Varying a nanobody against a cyanobacterial TPR protein

The target is a TPR repeat-containing protein from Cyanophyceae, or possibly one domain of it: MKYQTISEMENLIAAFNNCTLPRCKWHHVAHLTVALWYLSQYKEQEAISRLRQGIQQYNAAMGIKTTKDGGYHETMTLFWIQIVHHYLLAAVARNSLLEFANGLIQTYGDKNLPLKYYSRDLLMSWEARSNWIEPDLKPLDI

The starting nanobody, numbered sequentially rather than by an antibody scheme, is: QVQLVESGGGLVQAGGSLRLSCAASGSSYNSFVVGWYRQAPGKQRELVAAIDLDEITKYADSVKGRFTLSRDNAKNTVYLQMNSLKPEDTAVYYCNVKAADEYWGQGTQVTVSS

Structure prediction before any mutation:
Amino acid sequence: MKYQTISEMENLIAAFNNCTLPRCKWHHVAHLTVALWYLSQYKEQEAISRLRQGIQQYNAAMGIKTTKDGGYHETMTLFWIQIVHHYLLAAVARNSLLEFANGLIQTYGDKNLPLKYYSRDLLMSWEARSNWIEPDLKPLDI
Amino acid sequence: QVQLVESGGGLVQAGGSLRLSCAASGSSYNSFVVGWYRQAPGKQRELVAAIDLDEITKYADSVKGRFTLSRDNAKNTVYLQMNSLKPEDTAVYYCNVKAADEYWGQGTQVTVSS
Repeated sequence: MKYQTISEMENLIAAFNNCTLPRCKWHHVAHLTVALWYLSQYKEQEAISRLRQGIQQYNAAMGIKTTKDGGYHETMTLFWIQIVHHYLLAAVARNSLLEFANGLIQTYGDKNLPLKYYSRDLLMSWEARSNWIEPDLKPLDI
Repeated sequence: QVQLVESGGGLVQAGGSLRLSCAASGSSYNSFVVGWYRQAPGKQRELVAAIDLDEITKYADSVKGRFTLSRDNAKNTVYLQMNSLKPEDTAVYYCNVKAADEYWGQGTQVTVSS
């Protein structure tokens, strides 16, 4: 997937923020896009706070409940925020926010990346869903 | 809509110091990465230093330990302190701002004489 214009990104971000983005469009690429936008606007700790609140508000509006198998996931959320935050300076050769977003999707479009660092059993635990848990397979060296 | 005003370039002897400033003006904008690039005659433009919102910095290997990038958000200004200057630092230095779009300054000449 590739954004053609900054307006495509802005429309998706606005729809997420006002809780009108359809659930079928709230996929991995959309998660990355929203994380990138918040990290482009706020320091990391404020971006985390706003994203945590925004995802929980979106889930409530869509009737998505947090269970062992789905809904909000703290460890996964913070994992991907760290990836995107590191990416911003690693990709400093990119010109515009649109180019940063398309490069992020090309590099990190595989939603299964956390499985290189976490066992499935750990990621499926209530502990990982409720709190940040350090990787059990391989340290996150970024 | 964003204007970048560079200052602080000039002629300096090897071993000397200069401080470049890049002040942003115009409509409000959120810059998530600000930095400096340079271009010497006959060479490609290269990254010198970049700084993000959390003040994490990235430097070219050739300037590490000699150059320091900082930002003053209250003044919408980014500074490049250049110490221990060498003749090979001679170049036009360009301020660069990354926001929704990318913006460049017009460039300021730095000349380091032996």

Every structure and outcome here reflects a computer prediction of the interface, and none comes from an experiment.

The first variant is F32L+L53E. The binder's F32, in CDR1, rests against target S40, L88, L97 and F100, while its L53, in CDR2, meets target Y42. Predicted affinity falls sharply. The variant cannot be placed reliably on the target, so its contacts are unknown. Removing an aromatic ring from a largely hydrophobic patch is a plausible cause, though the new charge could also contribute.

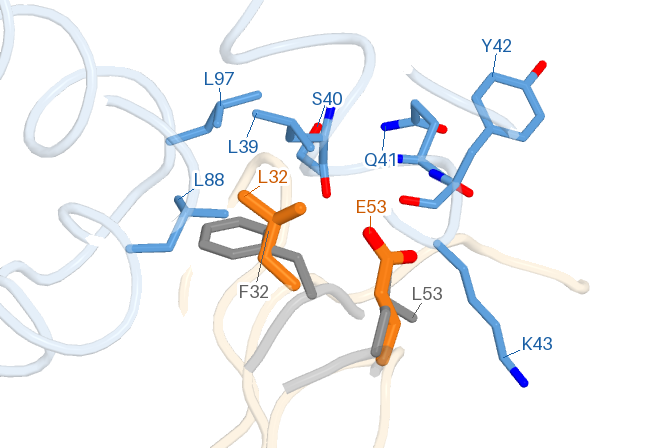
F32L+L53E is overlaid on the parent's pose, with old side chains gray, new ones orange and target residues, including S40, Y42, L88 and L97, blue. Only one of the repeated predictions is pictured each time, with dashes for its possible hydrogen bonds; the discussion ignores those that don't recur across predictions.

N30P+D52L+D101E alters all three binder loops. N30 hydrogen bonds to target Q41, D52 lies against target L89, and D101 only grazes target S96. This variant is predicted to bind far more weakly. No trustworthy arrangement of the complex emerges, and the comparison cannot separate the three replacements.

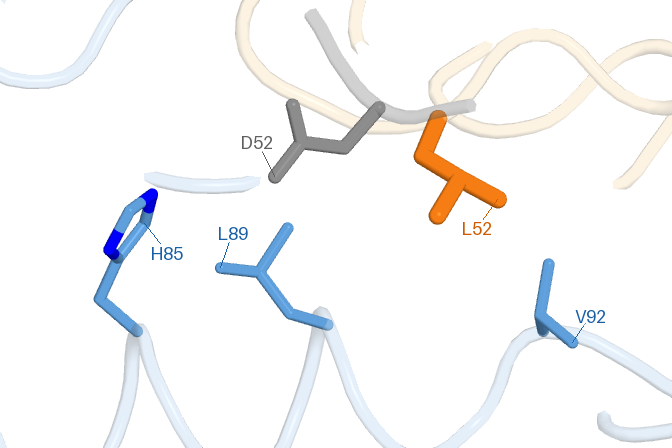
D52L is shown with target H85, L89 and V92.

T57F replaces a CDR2 threonine that makes only glancing contact with target L89. The replacement is predicted to be strongly deleterious. The binding position becomes uncertain, which so slight an original contact does not explain. Perhaps the bulky ring disturbs the loop.

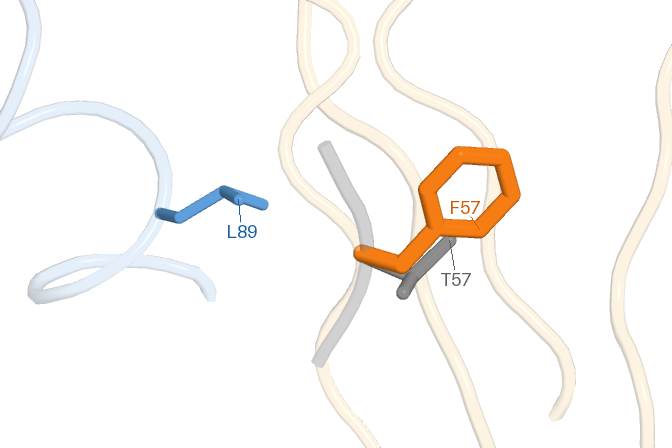
T57F is overlaid on the parent's pose beside target L89.

A100I enlarges a CDR3 residue whose backbone hydrogen bonds to the backbone of target L97. Predicted affinity rises, and A100I enters the parent sequence, the best design so far and the basis for further variants. Isoleucine keeps the backbone bond and also reaches target I6, probably covering hydrophobic surface that alanine is too short to touch.

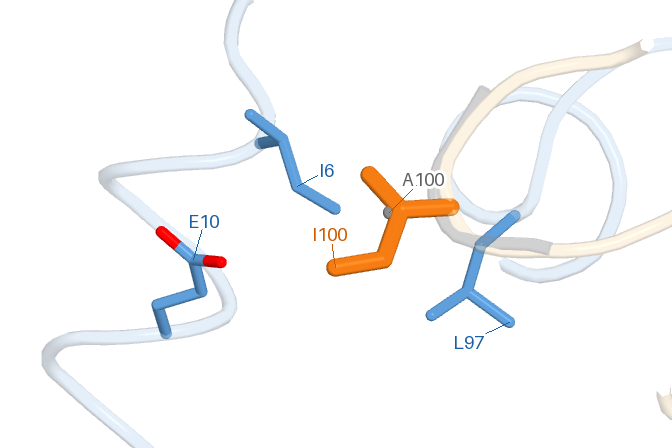
A100I is shown with target I6, E10 and L97.

In V33I+E102S, the outgoing CDR1 valine touches target L89, and the outgoing CDR3 glutamate leans on target N95. The pair is predicted to strengthen binding, and both are carried forward. Binder I33 now contacts target L88, L89, V92 and F100. Binder S102 stays against N95 and adds hydrogen bonding to that loop residue's backbone. Fuller hydrophobic packing, closer pairing with the loop, or both could account for the gain.

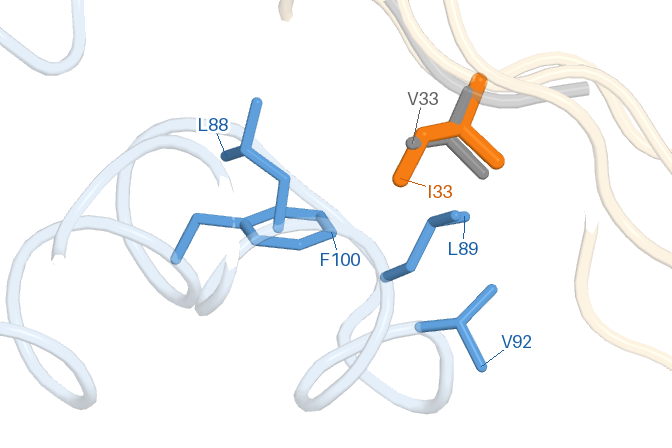
V33I is shown with target L88, L89, V92 and F100.

Y29R+S31L+V34M replaces three CDR1 residues that have no consistent contact with the target. The variant is predicted to bind more tightly and becomes the parent sequence. Binder R29 hydrogen bonds to target Q41, whereas L31 and M34 still lack steady partners. Arginine's long reach and hydrogen bond donors suit a glutamine side chain, making this bond a reasonable explanation, but the other two replacements might help by shaping the loop.

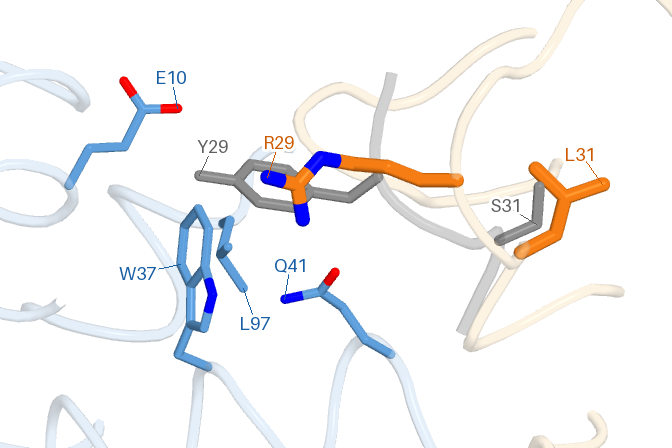
Y29R+S31L is shown with target E10, W37, Q41 and L97.

Next comes R29W+D54N. Binder R29 supplies that bond to target Q41, while D54, in CDR2, sits against target K43, E44 and H85, hydrogen bonding to H85 and the E44 backbone. Predicted affinity falls, so neither replacement is kept. Binder W29 lies against target W37, Q41 and L97 without the hydrogen bond, and N54 preserves the aspartate's contacts. The cost may come from the lost bond or from removing a negative charge near target K43.

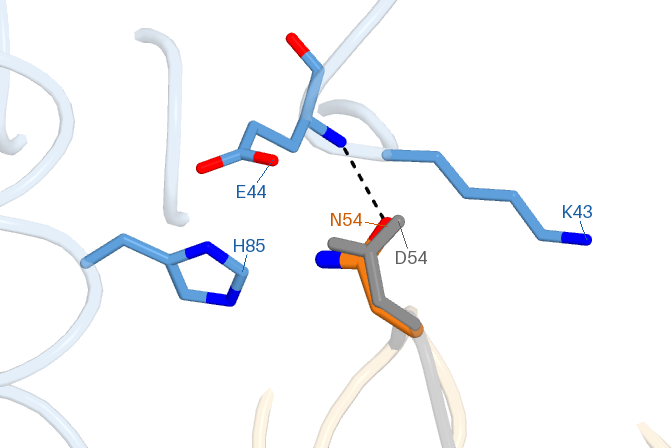
D54N is shown with target K43, E44 and H85.

F32I+L53D+T57L replaces the binder's ring against target S40, L88, L97 and F100, its leucine now touching target Q41 and Y42, and its threonine skimming target L89. The combination is predicted to weaken binding greatly. The nanobody shifts, with I32 meeting target Q41 and Y42, D53 meeting target K43, and L57 still only brushing L89. Binder I33 loses target V92 and F100, and binder D54 comes near the similarly charged target E44. Lost hydrophobic packing and charge repulsion may both contribute.

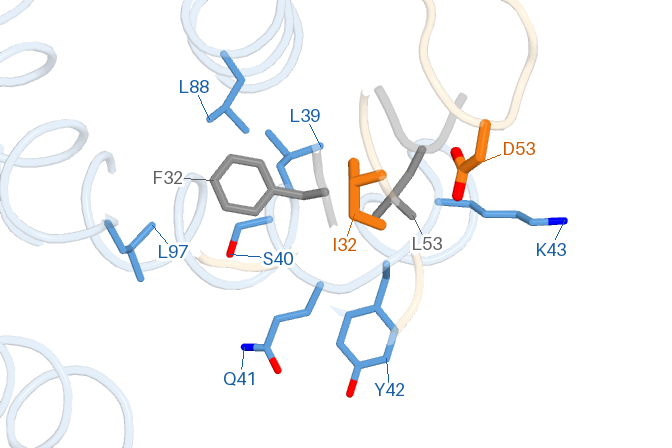
F32I+L53D is shown with target residues including Q41, Y42, K43, L88 and L97.

I100R changes the CDR3 isoleucine, which in the parent sequence touches target I6 and W37 and bonds to target L97 through the backbone. The replacement is predicted to be neutral, and isoleucine stays. Arginine retains the backbone bond and the I6 contact, gives up W37, and forms a salt bridge with target E10. The ion pair may roughly compensate for the lost packing, while the hydrocarbon part of either side chain can cover I6.

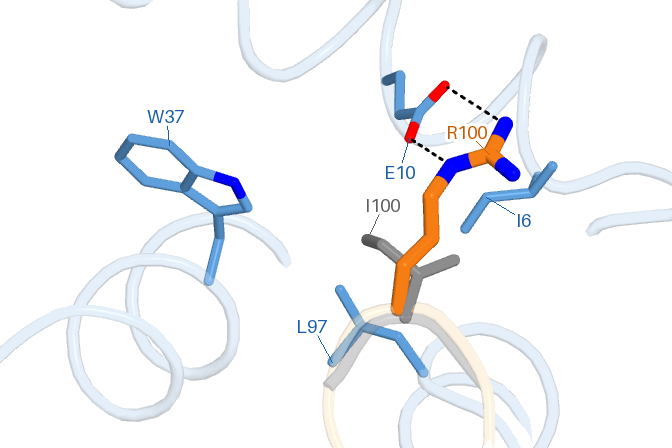
I100R is shown with target I6, E10, W37 and L97.

F32D puts aspartate where the binder's phenylalanine meets target S40, L88, L97 and F100. Predicted affinity falls steeply. There is no dependable pose to inspect, but a short, charged side chain would probably leave this patch unfilled and be costly to bury among nonpolar neighbors.

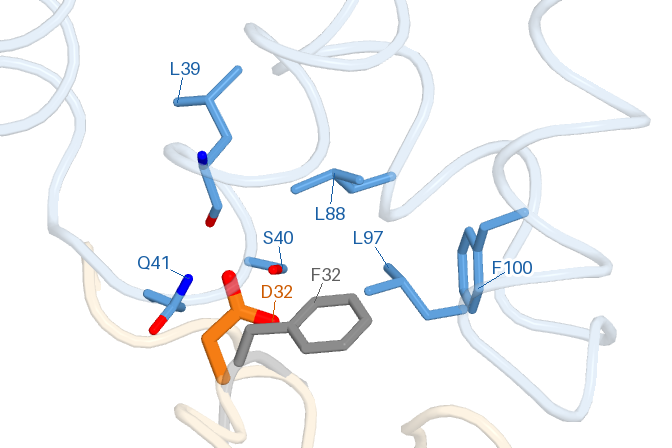
F32D is overlaid on the parent's pose near target S40, L88, L97 and F100.

I33Y+I56T replaces two binder isoleucines: I33 contacts target L88, L89, V92 and F100, and I56, in CDR2, also touches L89. Together they are predicted to be highly deleterious. In a shifted pose, Y33 hydrogen bonds to the backbone of target L39 and contacts L39, H85, L88 and L89, leaving V92 and F100. Binder T56 hardly reaches the target, and binder F32 loses L88. Tyrosine may be too large for the space that isoleucine fills, although the smaller, more polar threonine could share the blame.

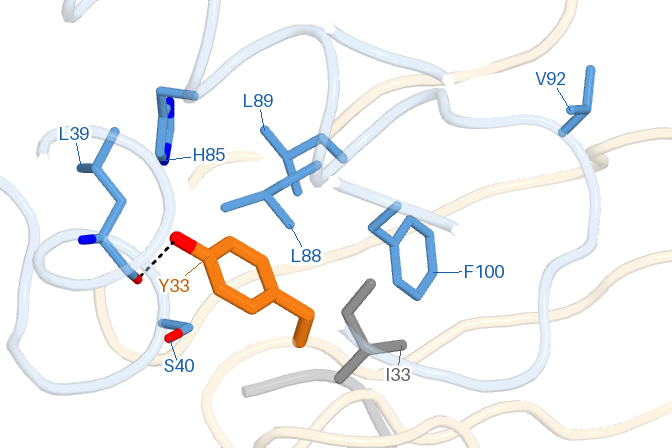
I33Y is shown with target residues including L39, H85, L88, L89, V92 and F100.

R29Y+L53R restores tyrosine in place of the arginine bonded to target Q41 and replaces the leucine beside target Q41 and Y42. The variant is predicted to bind more weakly. Binder R53 contacts target Q41, Y42 and K43 and bonds to the S40 backbone, but Y29 finds no lasting partner, and binder N30 loses its bond to the Q41 backbone. Both variants that remove R29 thus fare worse, which suggests that it is useful, though neither changes it alone.

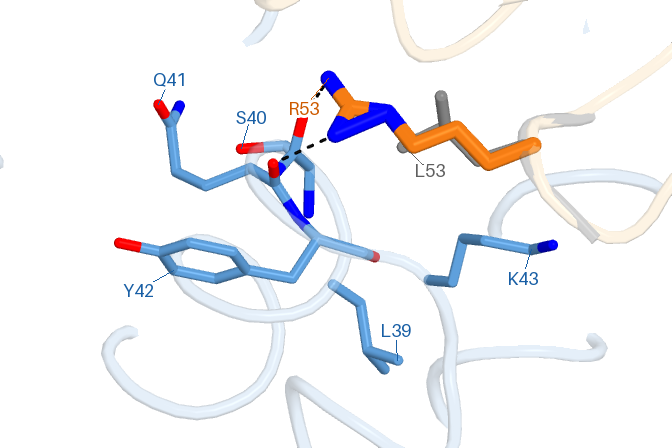
L53R is shown with target L39, S40, Q41, Y42 and K43.

F32H+D52I+L53D changes the ring at the target's L88, L97 and F100 patch along with two CDR2 residues. Binder D52 touches target L89 and now bonds to H85, while L53 lies against target Q41 and Y42. A large fall in predicted affinity follows. The binder moves, and H32 sits by target S40, Y42 and K43, bonding to the S40 backbone. Binder I52 keeps L89 but lacks the H85 bond, D53 bonds to the backbone of target E44 close to its negative charge, and I33 loses target L88, V92 and F100. Withdrawal from the hydrophobic patch is a likely cost, perhaps compounded by repulsion.

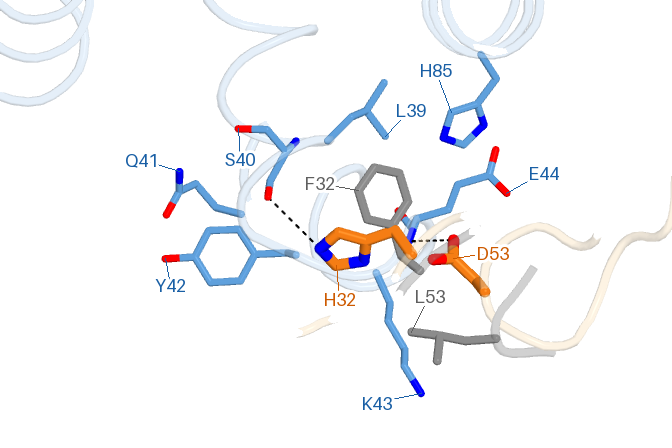
F32H+L53D is shown near target S40, Y42, K43 and E44, with the parent overlaid on the new pose.

N30P replaces the CDR1 asparagine that touches target Q41 and hydrogen bonds to its backbone. Predicted affinity is essentially unchanged, and the parent sequence keeps N30. Proline maintains the contact without the bond, so that bond appears dispensable here. This hints that D52L or D101E drives the loss in N30P+D52L+D101E, although that variant has a different parent sequence.

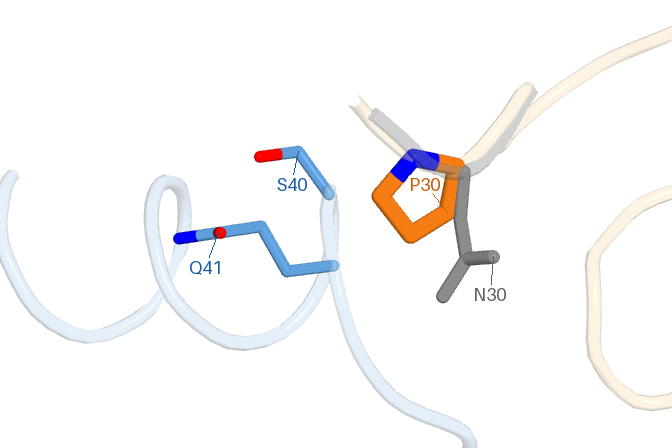
N30P is shown with target S40 and Q41.

F32I, on its own, substitutes a branched hydrophobic side chain for the ring contacting target S40, L88, L97 and F100. It is predicted to weaken binding severely. The nanobody repositions, leaving I32 against target S40, Q41 and Y42, while binder I33 loses target V92 and F100. Hydrophobicity alone seems insufficient, and the ring's size and flat shape probably help seat its neighbor as well.

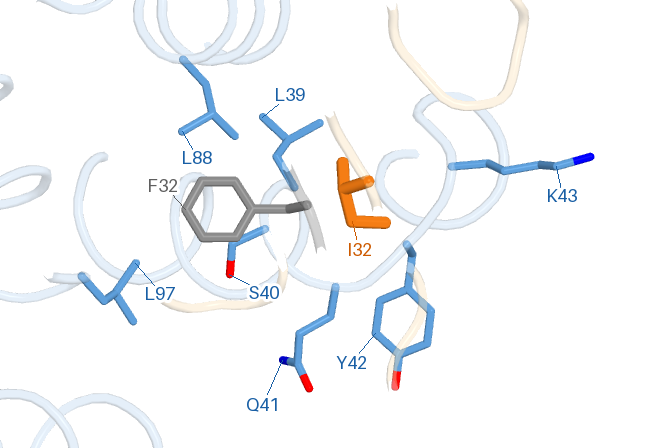
F32I is shown with target residues including S40, Q41, Y42, L88 and L97.

The best design overall carries Y29R+S31L+V33I+V34M+A100I+E102S and is predicted to bind far more tightly than the starting nanobody: QVQLVESGGGLVQAGGSLRLSCAASGSSRNLFIMGWYRQAPGKQRELVAAIDLDEITKYADSVKGRFTLSRDNAKNTVYLQMNSLKPEDTAVYYCNVKAIDSYWGQGTQVTVSS

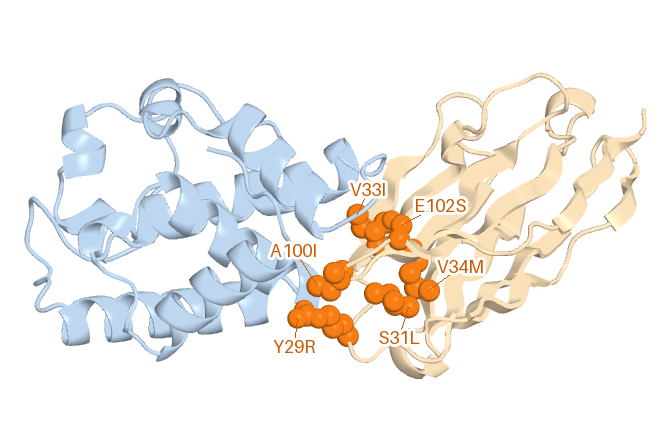
The final complex is shown with the target pale blue, the binder pale orange and the side chains that differ from the start as orange spheres.

Against this target, the predictions favor a hydrophobic center of binder F32 and I33, covering target L88, L89, V92, L97 and F100. Phenylalanine at 32 is the clearest preference, since every variant lacking it fares far worse. In CDR3, they favor a side chain at 100 long enough to reach target I6, whether isoleucine or arginine, beside a backbone bond to target L97.

Around that center, the favored design uses polar groups: binder R29 bonds to target Q41, S102 to target N95, and D52 and D54 to target H85, though none of these is tested singly. Binder Y37, K58 and K98 bond to the target's backbone and are never varied, while position 30 tolerates proline. The predictions argue against smaller or charged residues at 32 and phenylalanine at 57. Less certainly, because the evidence comes from combined replacements, they also disfavor tyrosine at 33, hydrophobic residues at 52 and a charge in place of L53.